The target was a STAS/SEC14 domain-containing protein from Hymenobacter.

Target sequence: MMVTSVAIPVGSFKNEAAHLSIHPAGFLHLTWLPGSASGAATRAVFEYILHALHALGYSKVLSDQRQMVPPSNEDTAWYVLDWLPRAAEQGYRYGALVSANHLFARLALHSISQQAMRQSTLVYQHFDREDVAIDWLLAQQ

Starting nanobody, numbered sequentially along the chain: QVQLQESGGGLVQAGGSLRLSCAASGSISDDDLVGWYRQAPGKQREFVAISYLGRTRYAGSVKGRFTISRDNAKNTVYLQMNSLEPEDTAVYYCNVDTFDGEYWGQGTQVTVSA

Modelled complex:
């Protein structure tokens, strides 16, 4: 009996919260969708990010937050206290964040990014333009 | 505006305990992210502990020895520090993040002698 090892490909992911694709330049491209997604849908996106970063050996994510609404306090707590430590341990290093259009979402997401950087070696930066965000992200080592 | 005042620092021998307090001038709720950070001379400020919505997280170097807690009725955040080591010597800062701002205390010195 001949057994071949088949690598499970890592591809795009989408649900009602976000679309995620693998950018050929070596980062994950995440686009958040408008409206309030369930906490389960939001957490599924983050779990897939971890899966993809691990499988590809990537350390970089571009997160397009322009259409986001403010995250719930419960999702924020899960992200800050559960997801971030796991992501940092797996080698997530750089996040380029295209800022939310919604004022309160922009303020909340900025605060969350500052918390993440205080607790870990993650480097986040906010941008108004996606092309500038990509250039910055590709310049990181 | 929220003002934070730390207290409870001092000199303690290795193996000893201290309890730091951080009194806030305004109301603190579980919706506010509270934390402790520390900075030793010549080093960057490092994360120690946070609490948010009844959940806590600790830096690996202090886990099992330090406990963050809060008393919302007193608008106070605590850090119980047990089994202190000389490497814990630092200025300890209290932090509170609210929807309208990031607030820090002035720090309290903790010195752990061998």
């Amino acid at each position: 009996m001949m057994v071949t090892s088949v690598a499970i490909p890592v591809g795009s992911f989408k649900n009602e919260a976000a679309h995620l694709s693998i950018h050929p330049a070596g980062f994950l491209h995440l686009t958040w969708l408008p409206g309030s997604a369930s906490g389960a849908a939001t957490r599924a996106v983050f779990e897939y990010i971890l899966h993809a970063l691990h499988a590809l050996g990537y350390s970089k994510v571009l997160s397009d937050q322009r259409q986001m609404v403010p995250p719930s306090n419960e999702d924020t707590a899960w992200y800050v206290l559960d997801w971030l430590p796991r992501a940092a341990e797996q080698g997530y290093r750089y996040g380029a964040l295209v800022s939310a259009n919604h004022l309160f979402a922009r303020l909340a997401l900025h605060s969350i990014s500052q918390q993440a950087m205080r607790q870990s070696t993650l480097v986040y930066q906010h941008f108004d333009r996606e092309d500038v965000a990509i250039d910055w992200l590709l310049a990181q080592q | 505006q929220v003002q934070l005042q730390e207290s409870g620092g001092g000199l303690v021998q290795a193996g000893g305990s201290l309890r730091l307090s951080c009194a806030a001038s305004g109301s603190i709720s579980d919706d506010d992210l509270v934390g402790w950070y520390r900075q030793a001379p010549g080093k960057q400020r490092e994360f120690v502990a946070i609490s948010y919505l009844g959940r806590t997280r600790y830096a690996g170097s202090v886990k099992g020895r330090f406990t963050i807690s809060r008393d919302n009725a007193k608008n106070t955040v605590y850090l119980q520090m047990n089994s202190l080591e000389p490497e814990d010597t630092a200025v300890y800062y209290c932090n509170v993040d609210t929807f309208d701002g990031e607030y820090w205390g002035q720090g309290t010195q903790v010195t752990v002698s061998a």

Every structure and every effect on binding described here was predicted by computation, not measured.

The first mutant carried L53Q in CDR2 of the nanobody, and its predicted binding was much weaker. L53 had rested against N73 of the target, whereas the glutamine variant could not be placed with confidence. This suggested that a nonpolar side chain suited the position, even beside a polar partner.

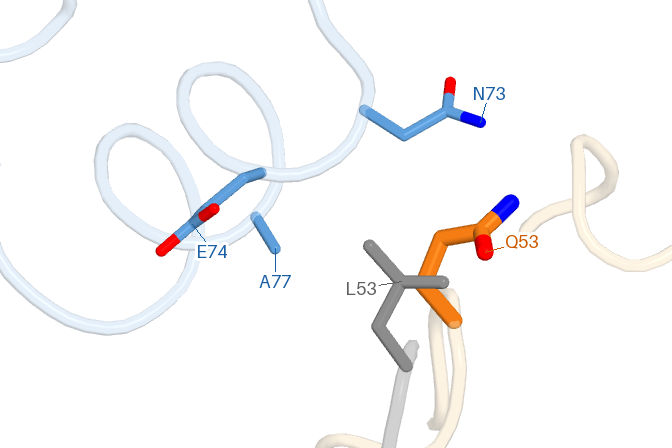
L53Q near target N73, E74 and A77, with the old side chain in gray, the new one in orange and target residues in blue. Throughout, dashed lines are the polar contacts of just the one model drawn; a bond that most other predictions lack is treated as absent in the text.

With Y52D, also made in the starting design, computed binding went down sharply. The CDR2 tyrosine had hydrogen-bonded to target N73 and lain against T76 and A77, and no reliable pose emerged without it. Aspartate was probably too short and too costly to desolvate to cover that helical surface as the ring had.

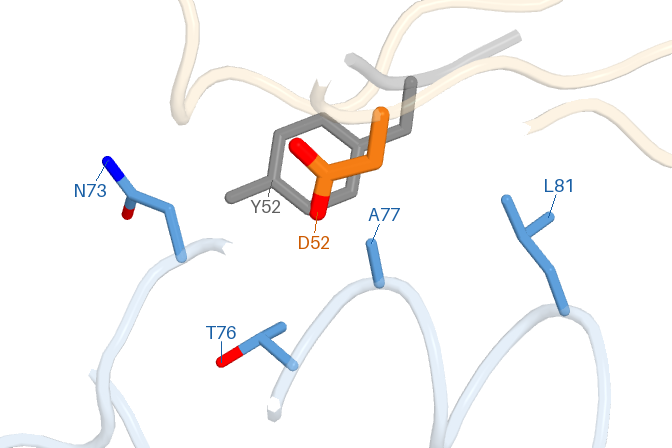
Y52D with target N73, T76, A77 and L81.

The CDR1 mutation D32F was predicted to be advantageous. Neither residue kept a steady contact with the target, so the benefit was presumably indirect, perhaps through the shape of the loop. Elsewhere, binder Y52, R55 and F99 gained packing against target L81, A77 and T76, respectively, while Y52 lost its hydrogen bond to N73. This mutant became the working design.

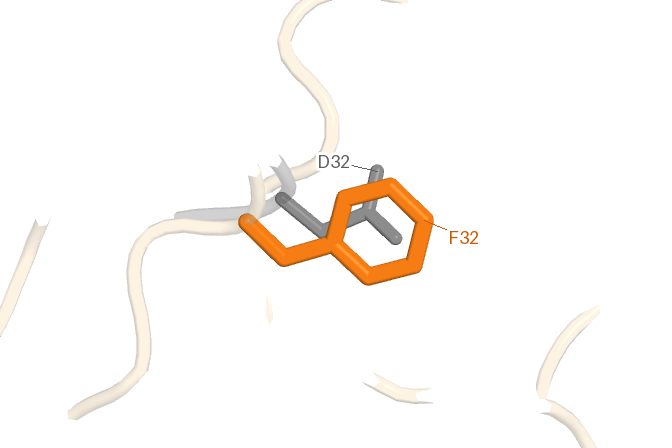
D32F, with no target residue near enough to be drawn.

L53Q was then made in the D32F background, and predicted affinity decreased greatly. Leucine had touched target N73 and A77, but glutamine kept only A77. Nearby, binder R55 lost both its salt bridge to target E74 and its contact with A77. The leucine therefore seemed to help seat this part of CDR2, and it was retained.

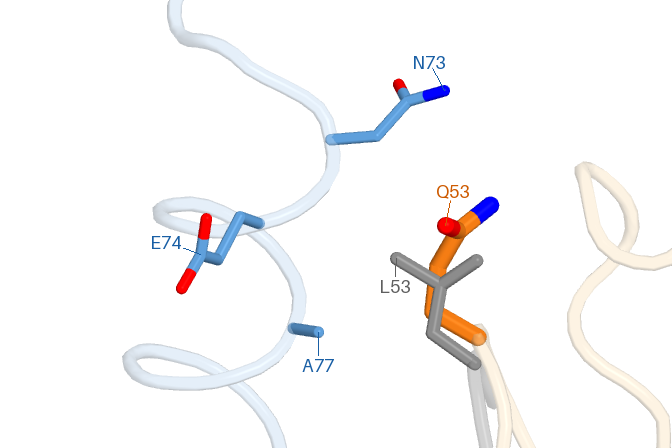
L53Q in the D32F background, with target N73, E74 and A77.

Predicted binding was far weaker for R55I, in CDR2. Arginine had paired with target E74 and lain along A77 and L81, although it also sat near the like charge of target R43. Isoleucine touched E74 and A77, and the whole pose shifted. Binder Y52 and L53 found new contacts, but L33, Y37 and F47 lost their packing against target Q115, R118 and Q119. The rigid, branched side chain may have fitted only by drawing the nanobody away from those residues.

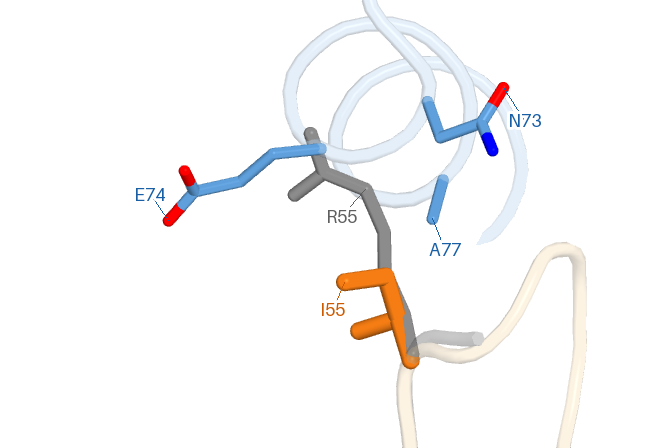
R55I with target N73, E74 and A77, the old binder superimposed on the new pose.

The next mutant, L33F in CDR1, increased predicted affinity. Leucine had reached only target Q115, while phenylalanine also met T76 and V80. The larger ring probably filled the space between two helical stretches of the target. Binder Y52 regained its hydrogen bond to target N73, although I50 and Y52 lost contact with target L81, and L53 with A77. L33F joined D32F in the working design.

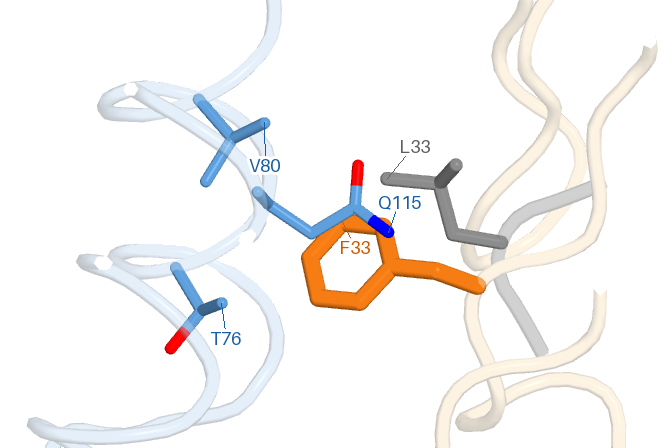
L33F with target T76, V80 and Q115.

E102D, in CDR3, was predicted to be tolerated, with little change either way. Both acids formed a salt bridge with target R118, so the shorter side chain apparently still placed its charge within reach. The working design kept E102.

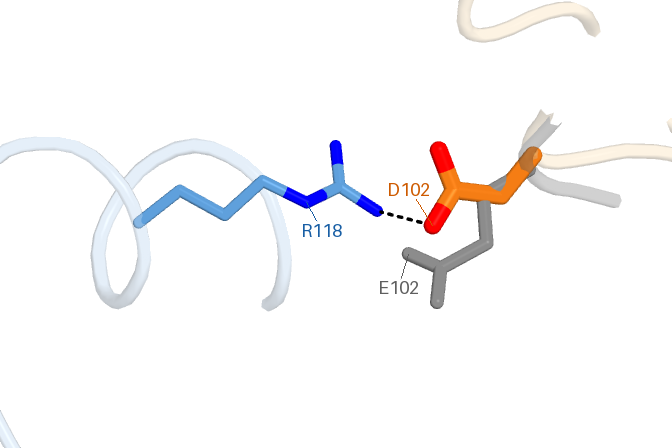
E102D beside target R118.

Computed binding stayed about level with F99W, another CDR3 mutation. Neither ring held a steady contact with the target, which may explain why the extra surface of tryptophan earned nothing. The mutation was not carried forward.

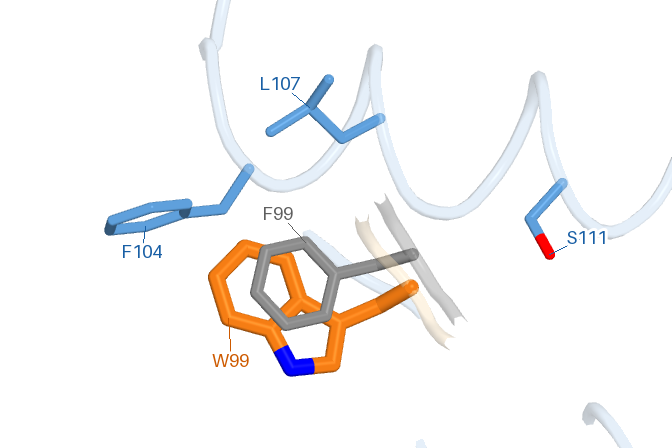
F99W with target F104, L107 and S111.

D97Q left predicted affinity essentially unchanged. The CDR3 aspartate had formed a hydrogen bond with target Q115 and a salt bridge with R118. Glutamine hydrogen-bonded to both, and to the side chain and backbone of S111, while also resting on Q115. Binder F99 gained contacts with target F104 and A108 as well. These additions may only have offset the lost charge pair, and D97 stayed.

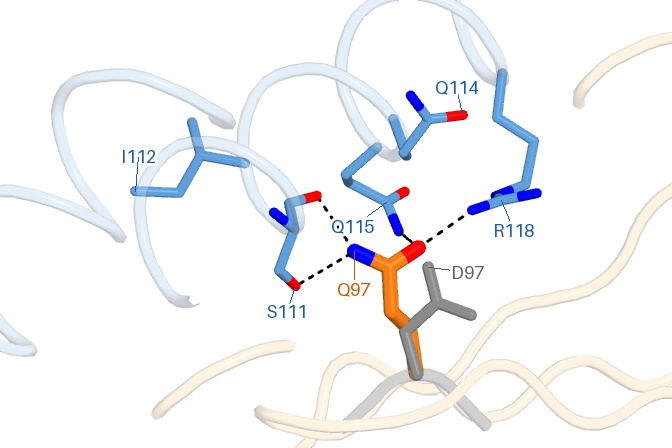
D97Q among target S111, I112, Q114, Q115 and R118.

The CDR2 mutation I50Y was predicted to be severely damaging. Isoleucine had sat against target Q119, and the tyrosine mutant had no dependable binding arrangement. A likely reason was that the position lacked room for a long aromatic side chain.

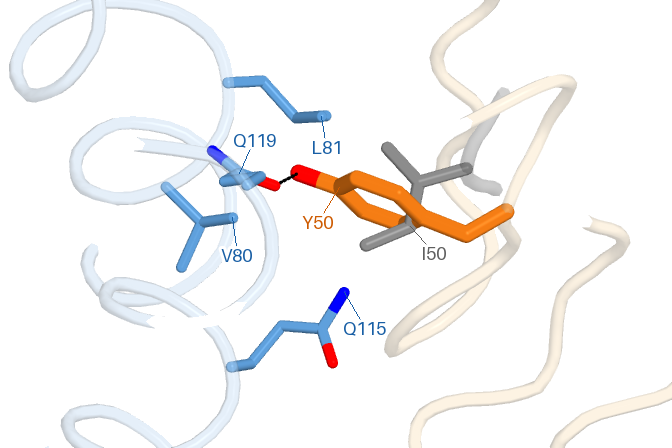
I50Y with target V80, L81, Q115 and Q119.

For R55G, predicted binding was about the same. In the working design, arginine had lain against target A77 and L81, whereas glycine merely grazed L81. The arginine side chain thus appeared dispensable here, suggesting that the earlier R55I result owed more to adding isoleucine than to removing arginine, although the backgrounds differed. R55 remained in place.

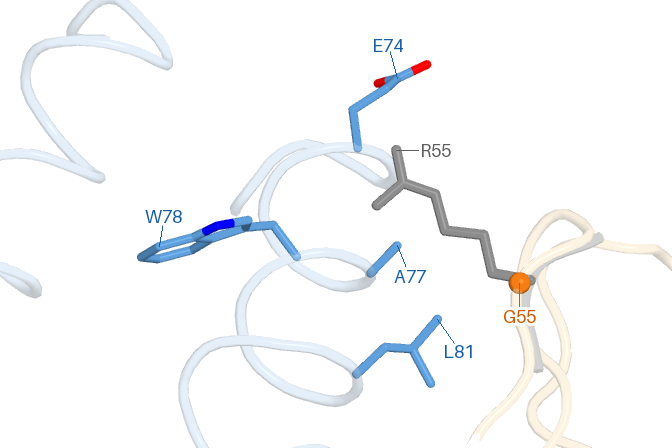
R55G with target E74, A77, W78 and L81.

Computed binding went down with R57I, in CDR2. Arginine had contacted target L81 and P85 and hydrogen-bonded to Q119, and isoleucine preserved only the L81 contact. Binder D97 also exchanged its hydrogen bond to target Q115 for packing against R118. Position 57 seemed to need more reach, or a polar tip, and the mutation was dropped.

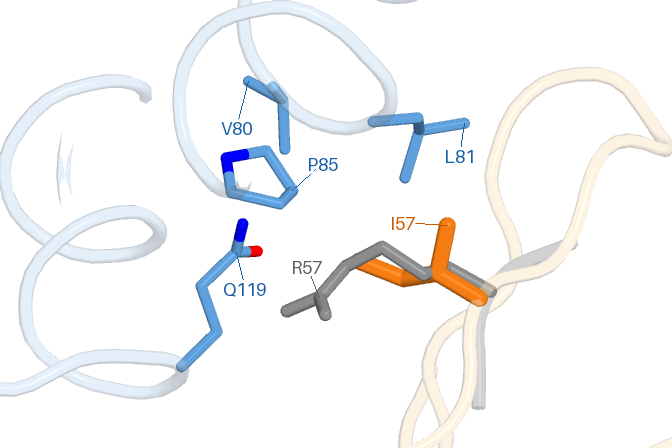
R57I with target V80, L81, P85 and Q119.

With R57Q, computed binding went up. Glutamine gave up the arginine's hydrogen bond to target Q119 but stayed against P85 and bonded to the backbone of L81. Binder F33 now reached target I112, and binder D97 moved its hydrogen bond from target Q115 to S111 while settling against R118. A flexible, neutral amide plausibly suited this mostly nonpolar patch because it could both pack and engage the main chain. The working design took on R57Q.

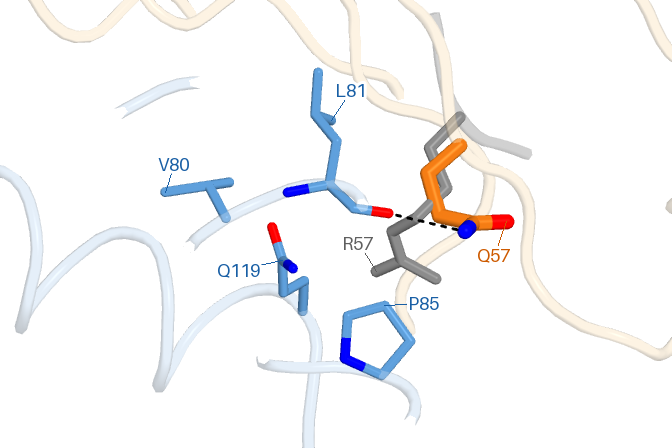
R57Q with target V80, L81, P85 and Q119.

The CDR3 mutation F99V made predicted binding much weaker. Phenylalanine had only brushed target L107 and A108, and valine brushed these and S111, so the direct contacts did not explain the result. Elsewhere, binder F33 lost target I112, and binder N95 and D97 lost their hydrogen bonds to target R118 and S111. Since tryptophan had been tolerated, a large ring at 99 may have supported the shape of CDR3.

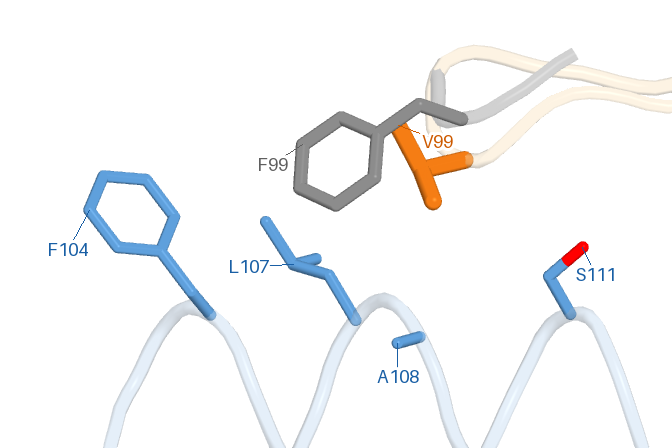
F99V with target F104, L107, A108 and S111.

Predicted affinity decreased steeply with F33Q. The phenylalanine had spanned target T76, V80, I112 and Q115, and with glutamine the complex could not be modelled confidently. A polar amide was probably a poor substitute for a ring lying against valine and isoleucine.

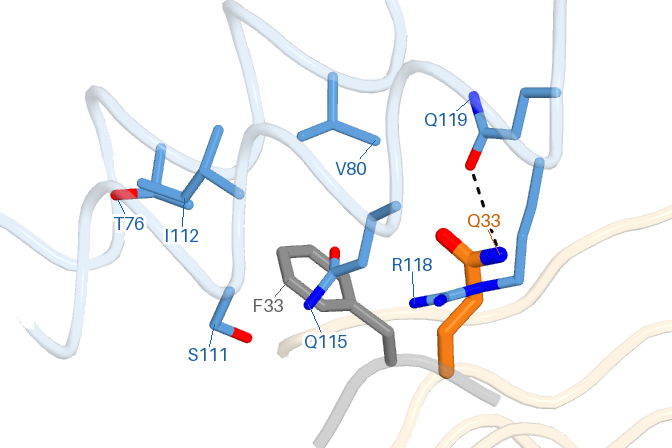
F33Q with surrounding target residues, including T76, V80, I112 and Q115.

The best design overall combined D32F, L33F and R57Q. Its predicted binding was far stronger than that of the starting nanobody, and its interface was modelled with confidence.

Final sequence: QVQLQESGGGLVQAGGSLRLSCAASGSISDDFFVGWYRQAPGKQREFVAISYLGRTQYAGSVKGRFTISRDNAKNTVYLQMNSLEPEDTAVYYCNVDTFDGEYWGQGTQVTVSA

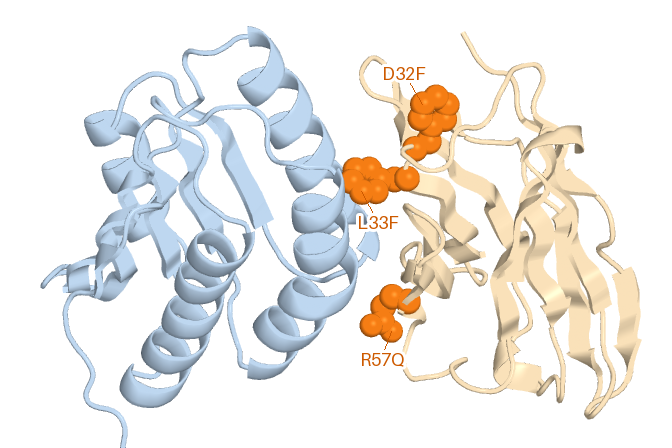
The final complex, with the target in pale blue, the binder in pale orange and the side chains that differ from the start as orange spheres.

For this target, the predictions favored a binder that covered two helical stretches, N73 to P85 and S111 to Q119. Phenylalanine at binder position 33 bridged them better than leucine. Along the first, the preferred CDR2 residues were an aromatic Y52, a nonpolar L53 and a Q57 able to bond to the target backbone. Along the second, binder F47 and I50 supplied packing, while Y37, N95, D97, E102 and W104 surrounded target R118 with rings, hydrogen bonding and negative charge. Glutamine at 97 or aspartate at 102 served about equally well, as did glycine at 55.

The predictions also favored phenylalanine at 32 and a large aromatic residue at 99, despite their scant contact with the target. They argued against glutamine at 33 or 53, aspartate at 52, the bulk of tyrosine at 50, and branched aliphatic replacements such as isoleucine at 55 or 57 and valine at 99.